# Designing a minibinder for a DksA/TraR zinc finger protein

The target, a DksA/TraR C4-type zinc finger domain-containing protein from Xanthomonadaceae: MHDAADKASEDEARAWELFDADRRDREERHTLERARVFNRVVQMHCLECGDEVPKARQLALPHTRRCFRCADQVERR

The starting design, a 76-residue minibinder: MAEAVRAVRDYLRMVESVPRPGRRELEGMLNLIGAFRLEVERRLRTAGGAAARALRADRRELDEMRRRVEALLRAQ

The predicted pose of the binder on its target:
């Protein structure tokens, strides 16, 4: 019983490591593809204030609709 | 490549201007910095002369910015 609980915990940790590594690898490849097209990134404007969202932020957070300052303010609410 | 690195520099300076930047923001920046570093390494395989020197400077700055973002994550 004690050995089974310890083994299950180790197997779970190993499974998480493999899953996490594979996820990070996929995310890195997707980000790299976006980095290669940096100059072609379409200009986006913040839905709150209308300022341009920096291309670097668009690549770092591909689902963002806000500039950094507006996003930071929303998180503080 | 120089424009991309400048864009990350400007973005990081903005993020550093607030007291508690979000973890997702910082993790996204790490992924982006890592991706640009991989692209710099890829370009260096065929670059020479002034282009290689510029790419090595870009790599140094990306490494510095990575360390700054990692420090911000530790401060969370």
């Amino acid at each position: 019983m004690h050995d089974a609980a310890d083994k299950a915990s180790e197997d779970e940790a190993r499974a998480w490591e493999l899953f996490d590594a594979d996820r990070r690898d996929r995310e890195e490849r997707h980000t790299l593809e976006r980095a290669r097209v940096f100059n072609r990134v379409v200009q986006m404007h913040c839905l709150e204030c209308g300022d341009e969202v920096p291309k670097a932020r668009q690549l770092a957070l591909p689902h963002t609709r806000r500039c950094f300052r507006c996003a930071d303010q929303v998180e503080r609410r | 490549m120089a424009e991309a690195v400048r864009a990350v520099r400007d973005y990081l300076r903005m993020v550093e201007s607030v007291p508690r930047p979000g973890r997702r923001e910082l993790e996204g920046m790490l992924n982006l910095i890592g991706a640009f570093r991989l692209e710099v390494e890829r370009r260096l395989r065929t670059a020479g002369g002034a282009a290689a020197r510029a790419l090595r400077a870009d790599r140094r700055e990306l490494d510095e910015m990575r360390r700054r973002v990692e420090a911000l994550l530790r401060a969370q």

The site is mostly helical, with nonpolar patches set among many arginines. Binder helix 1 and the loop after it lie across target F38, A56, R57 and F68. Binder helix 2 runs from target R57 and F68, past A60 and T31, to A35 and R36.

Every structure and binding effect here is computed, and none has been measured. Each design is compared with its parent, the best design up to that point.

## Along the two helices

Does the binder bind the target better with V8Y?

Prediction: No, much worse. Binder V8, in helix 1, only grazes target A56, and with tyrosine there the complex has no reliable modelled arrangement. A large ring may simply not fit where the compact valine sits.

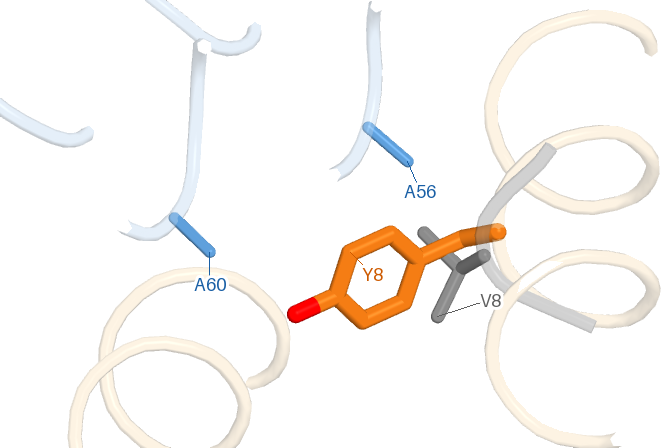
V8Y near target A56 and A60, with the old side chain in gray, the new one in orange and target residues in blue. Here and below, any dashes link polar atoms that lie close in one sampled model; only those that persist from model to model count as bonds in the text.

Is F36E likely to hurt the interaction?

Prediction: Yes, it likely hurts. Binder F36, in helix 2, rests against target A35 and F38. Glutamate hardly reaches either, and binder A35 also loses touch with target L32. A carboxylate is probably a poor cover for this nonpolar patch.

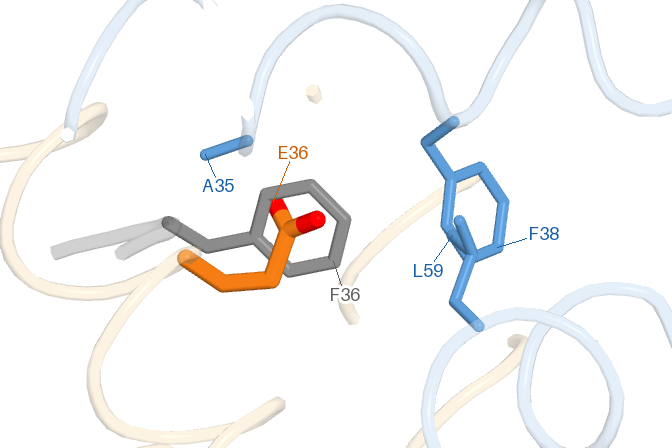
F36E with target A35, F38 and L59.

Would G28M make a stronger or a weaker candidate?

Prediction: Weaker, it seems. Binder G28, in helix 2, just brushes target A60. Methionine could in principle add nonpolar contact, but no dependable pose emerges, so the cause of the drop is unclear.

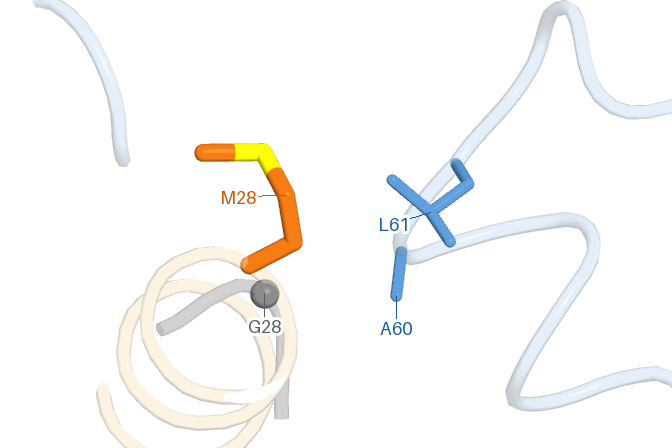
G28M beside target A60 and L61.

Does E27R improve binding?

Prediction: No, it is about the same. Neither glutamate nor arginine at this helix 2 position keeps a steady contact with the target, which probably explains why reversing the charge matters so little. The starting design remains the parent.

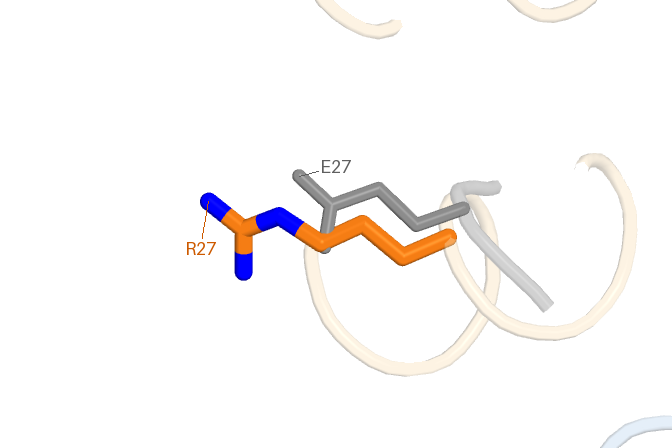
E27R on the binder, with no target residue near enough to draw.

Should we expect Y11H to harm the interaction?

Prediction: Yes, it probably does. Binder Y11, in helix 1, lies against target A56 and R57. Histidine keeps R57 but trades A56 for F68. The smaller, more polar ring may cover this surface less well.

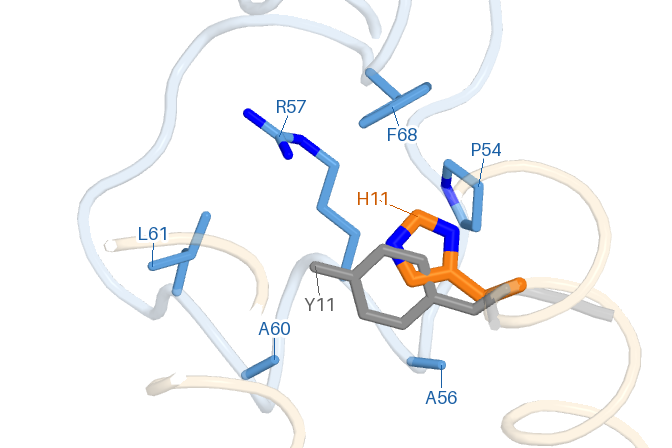
Y11H among target A56, R57, A60 and F68.

Is the V18L variant a stronger or a weaker candidate?

Prediction: It looks weaker. Binder V18 sits in the loop and leans on target F68. Leucine is also hydrophobic, yet the binder can no longer be placed with confidence. Valine's shorter, branched shape may be what suits this spot.

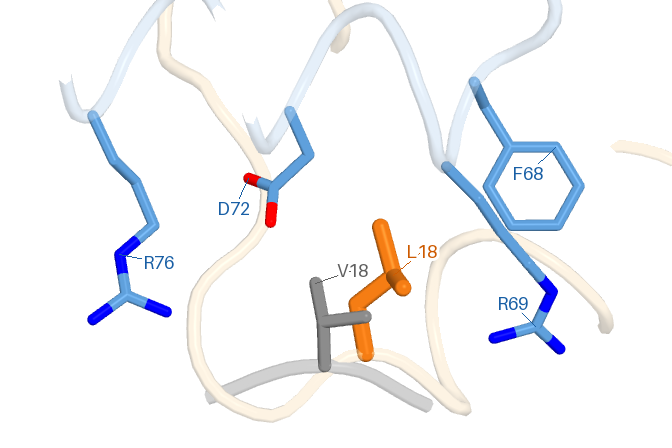
V18L near target F68, R69, D72 and R76.

Does the binder do better with Y11W?

Prediction: No, worse. Tryptophan keeps the tyrosine's contacts with target A56 and R57 and adds A60, while binder N31 gains a hydrogen bond to target T31. These gains don't explain the decline. With a smaller and a larger ring both falling short, tyrosine seems the best fit of the three.

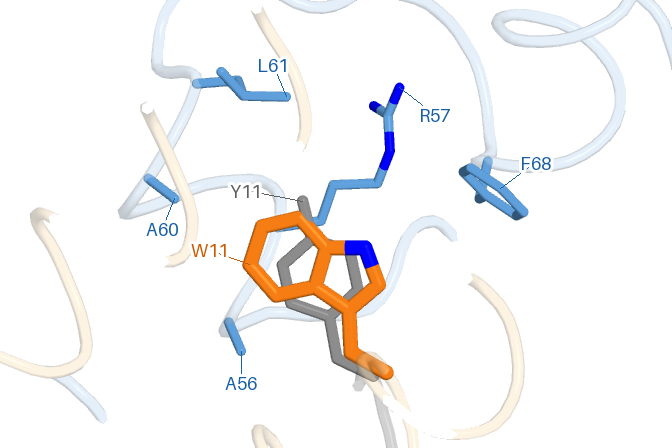
Y11W with target A56, R57, A60 and F68.

## Around target A35 and A60

Is F36Y likely to hurt the interaction?

Prediction: No, it should actually help. Where phenylalanine sat firmly on target A35 and F38, tyrosine only skims A35 and L59, and binder A7 leaves target F38. The gains lie elsewhere: binder Y11 reaches target A60, and binder N31 touches target E27 and hydrogen-bonds to the backbone of target E28.

Unlike glutamate, tyrosine keeps an uncharged ring here, and its hydroxyl may encourage a slightly different seating. This design becomes the parent.

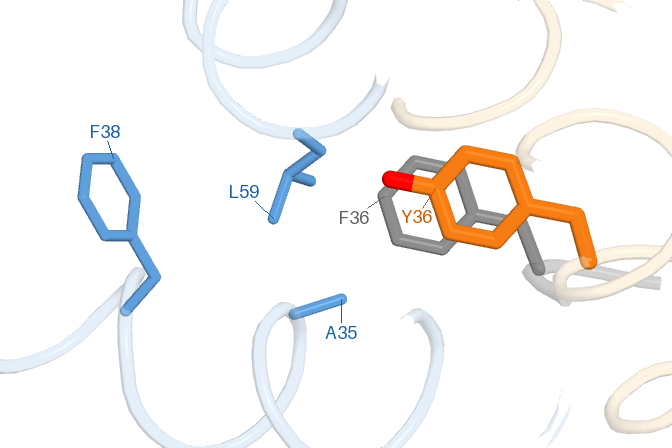
F36Y with target A35, F38 and L59.

Would G28R give a stronger or a weaker candidate?

Prediction: Weaker, it seems. Glycine scarcely met target A60, whereas arginine lies against A60 and L61 and hydrogen-bonds to the A60 backbone. Binder A4 and A7 pick up target F38, and the backbone of binder R20 bonds to target R76.

However, the new arginine sits near the positive target R34, and the contacts that binder Y11 and N31 just gained disappear. In this parent, those costs may outweigh the benefits.

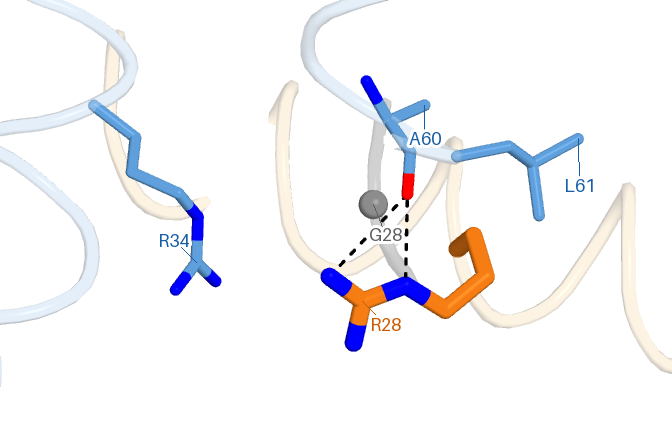
G28R near target R34, A60 and L61.

Does P19Q/M29K/Y36V improve binding?

Prediction: No, it is far worse. In the parent, binder P19 in the loop rests on target R76, M29 in helix 2 grazes target A60, and Y36 skims target A35 and L59. The variant has no trustworthy pose. It loosens the loop, adds a charge and removes a ring all at once, so no single swap can be blamed.

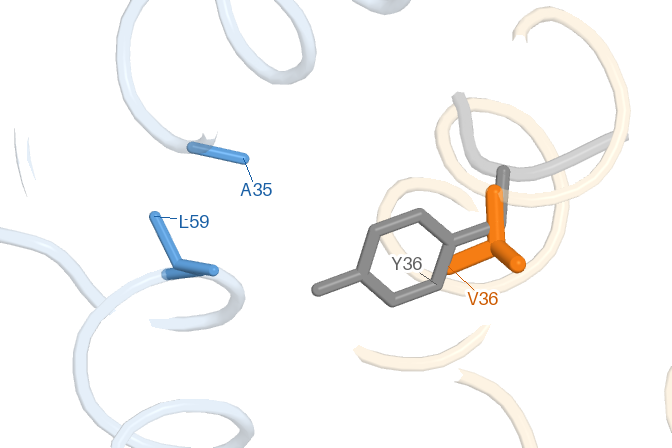
Y36V near target A35 and L59, with the variant laid onto the parent's pose.

## The rim, from target F38 to R76

Is A4P/R20Q likely to harm the interaction?

Prediction: No, it should help. Binder A4 had no steady contact in the parent, but proline settles against target F38, joined by binder E3 and A7. Binder Y36 also hydrogen-bonds to the backbone of target A35. In the loop, Q20 lightly touches target D72 and R76, much as arginine grazed R76.

Binder Y11 gives up target A60, V18 gives up target D72, and N31 loses its bond to target E28. Proline is often tolerated in a helix's first turn and stacks well on aromatic rings, a plausible source of the gain, though neither swap is tried alone. Both carry into the new parent.

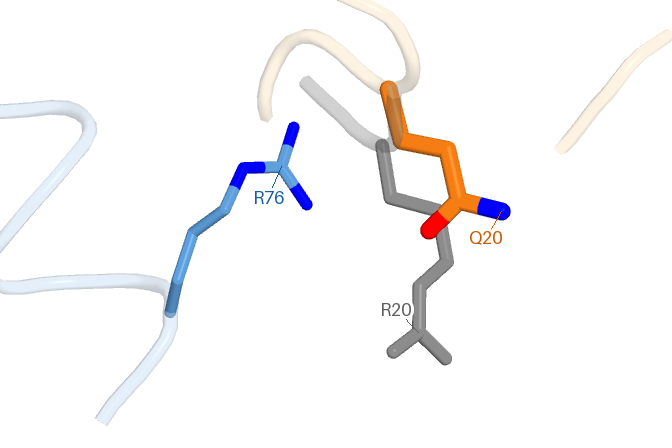
R20Q beside target R76.

Would Q20R/G28P/A35Y be a stronger or a weaker candidate?

Prediction: Much weaker, it seems. Binder R20 replaces a glancing contact with a backbone hydrogen bond to target R76. P28 presses on target A60 and L61, which glycine only brushed, and Y35 meets target T31 and L32 as alanine did.

Further along, binder L38 loses target L32, and binder E39 loses its salt bridge to target R36. A proline within helix 2 or the extra bulk at position 35 could be disturbing the fit.

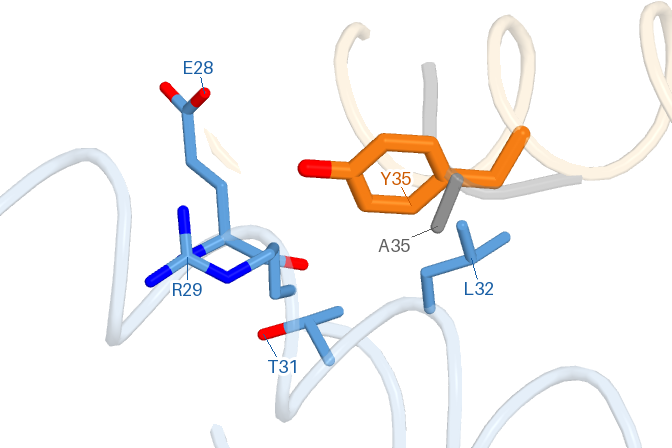
A35Y among target E28, R29, T31 and L32.

Does the binder bind better with G22S/G28R/E39L?

Prediction: No, much worse. The parent's G22 in the loop lies lightly by target E75, its G28 by target A60 and L61, and its E39 pairs with target R36. The variant yields no reliable complex to inspect. Glycine allows backbone shapes that serine finds harder, so the loop is one suspect among the three.

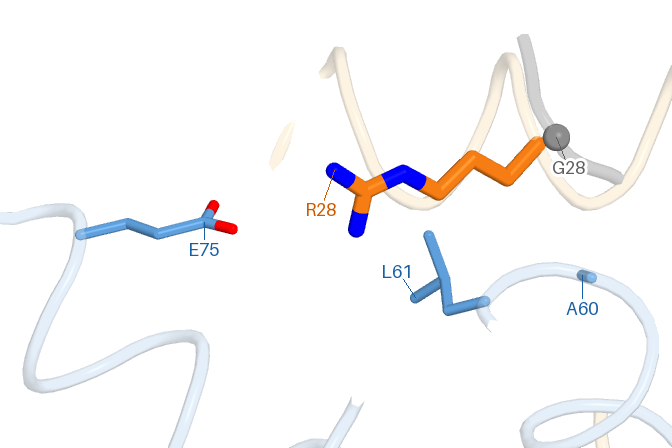
G28R with target A60, L61 and E75.

Should we expect Q20R/G28R/E39L to hurt the interaction?

Prediction: No, it should actually help. Binder R20 bonds through its backbone to target R76, which glutamine hardly touched. R28 fills the space by target A60 and L61 and, although still near target R34, forms a salt bridge with target E27. L39 exchanges the salt bridge to target R36 for packing against target L32, A35 and R36. Binder M14 gains target P54, and binder N31 and L32 gain target T31, while binder L38 loses target L32.

The pairing with target E27 was absent when G28R came alone and may now offset the repulsion. The previous design shared G28R/E39L, so the contrast lies in keeping G22, restoring R20, or both. All three swaps pass to the new parent.

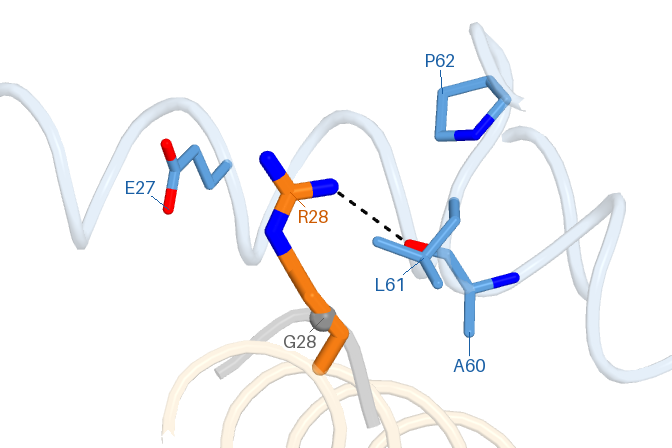
G28R with target E27, A60, L61 and P62.

## Beside target R57 and F68

Is V18Y/R28F a stronger or a weaker candidate?

Prediction: It looks far weaker. The parent sets V18 against target F68, and R28 against target E27, A60 and L61. With both made aromatic, the binder finds no convincing placement. Phenylalanine cannot form the salt bridge, and tyrosine may crowd a spot where even leucine fared worse. Either could be responsible.

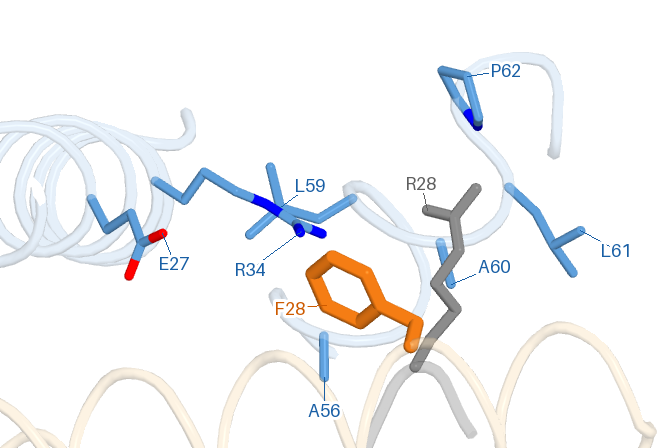
R28F near target E27, R34, A60 and L61.

Does V15K/R24S/E25D improve binding?

Prediction: No, it is much worse. Binder V15 and E25 both rest on target F68, and E25 forms a salt bridge with target R57. Binder R24 pairs with target E27, despite the nearby target R23.

The variant's pose is too uncertain to read. Lysine brings charge to a nonpolar contact, serine removes an ion pair, and aspartate may be too short for R57, but their effects can't be separated.

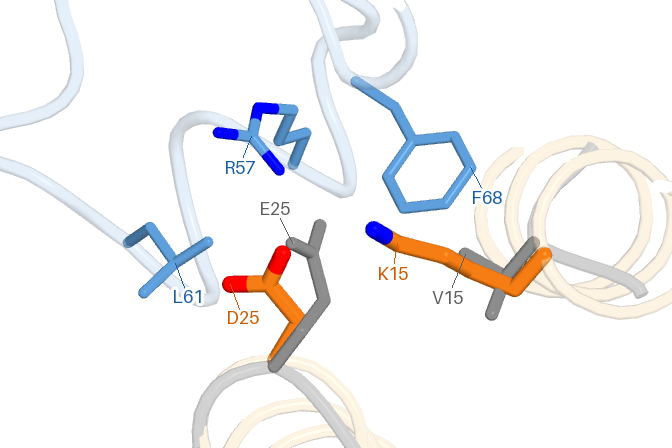
E25D and V15K near target R57, L61 and F68, with the variant laid onto the parent's pose.

Is P19Y/R20K/E25R likely to harm the interaction?

Prediction: Yes, probably by a lot. In the parent, binder P19 brushes target R76, the R20 backbone bonds to that same arginine, and E25 pairs with target R57. The variant has no dependable pose. Putting a positive charge opposite R57 is a plausible cause, though the loop swaps may contribute.

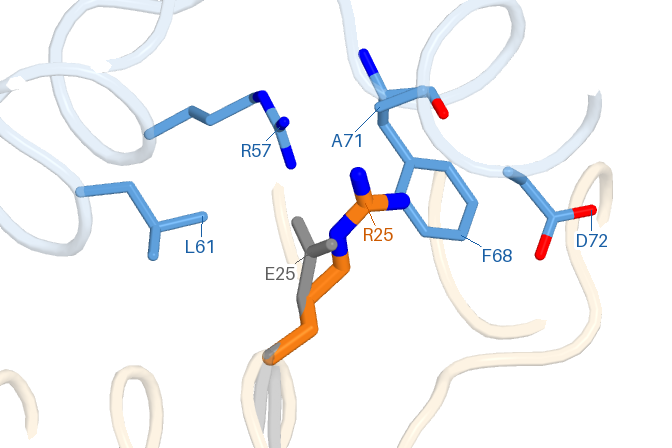
E25R near target R57, F68 and D72, with the variant laid onto the parent's pose.

## Between target T31 and A60

Would R24V/L32F make a stronger or a weaker candidate?

Prediction: Much weaker, it seems. Binder L32 nestles among target T31, A56, L59 and A60, while binder R24 pairs with target E27. After the swaps, the binder's position is unresolved. Phenylalanine may be too bulky for that hollow, and valine also forfeits the salt bridge.

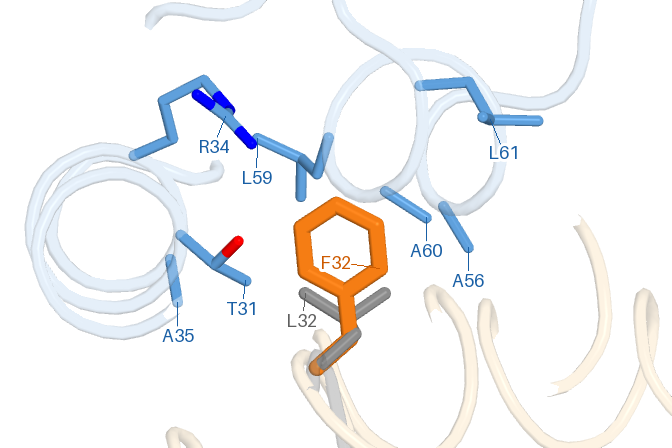
L32F among target T31, A56, L59 and A60, with the variant laid onto the parent's pose.

Does the binder bind better with L32N?

Prediction: No, far worse. Asparagine is close to leucine in size, but it offers a polar amide to the largely nonpolar hollow formed by target T31, A56, L59 and A60. No credible pose remains. Since this swap comes alone, it suggests that the interface depends heavily on hydrophobic packing here.

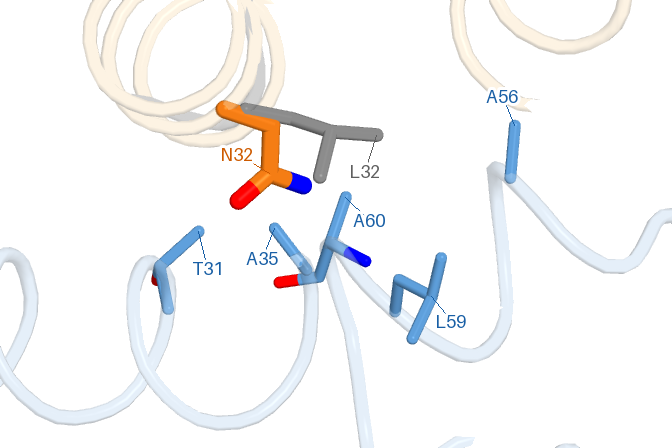
L32N among target T31, A56, L59 and A60, with the variant laid onto the parent's pose.

## What this target wants from a binder

The best design overall is the one produced by Q20R/G28R/E39L: MAEPVRAVRDYLRMVESVPRPGRRELERMLNLIGAYRLLVERRLRTAGGAAARALRADRRELDEMRRRVEALLRAQ

With position 20 back to arginine, it differs from the start by A4P/G28R/F36Y/E39L. It is predicted to bind far better than the starting design, and its interface is modelled with confidence.

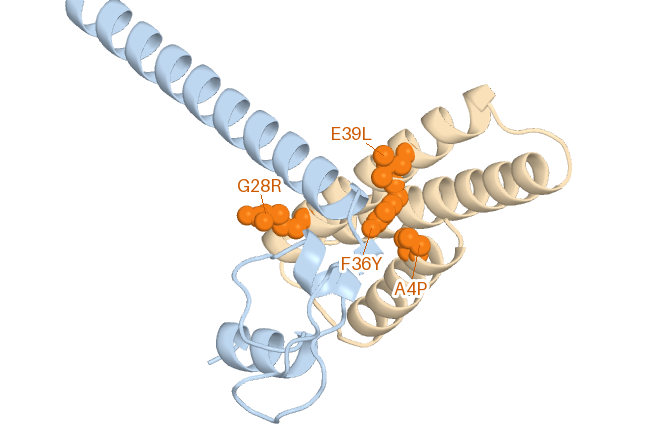
The final complex, with the target in pale blue, the binder in pale orange and side chains that differ from the start as orange spheres.

The predictions favor a closely fitted hydrophobic center: binder L32 between target T31 and A60, Y11 over target A56 and R57, and V18 on target F68 alongside M14 and V15. At binder position 36, beside target A35, they prefer tyrosine to phenylalanine, and phenylalanine to glutamate.

Around that center, the favored design pairs binder E25 with target R57, and binder R24 and R28 with target E27. It also sets P4 against target F38 and L39 against target L32. Support for these comes from combined swaps, and R28 depends on context, having lowered predicted binding when introduced alone.

The predictions argue against extra bulk at binder positions 8, 11 and 18, histidine at 11, methionine at 28, a polar side chain at 32 and an acid at 36. More tentatively, they favor leaving binder P19 and G22 in the loop, and keeping a positive charge away from position 25, opposite target R57.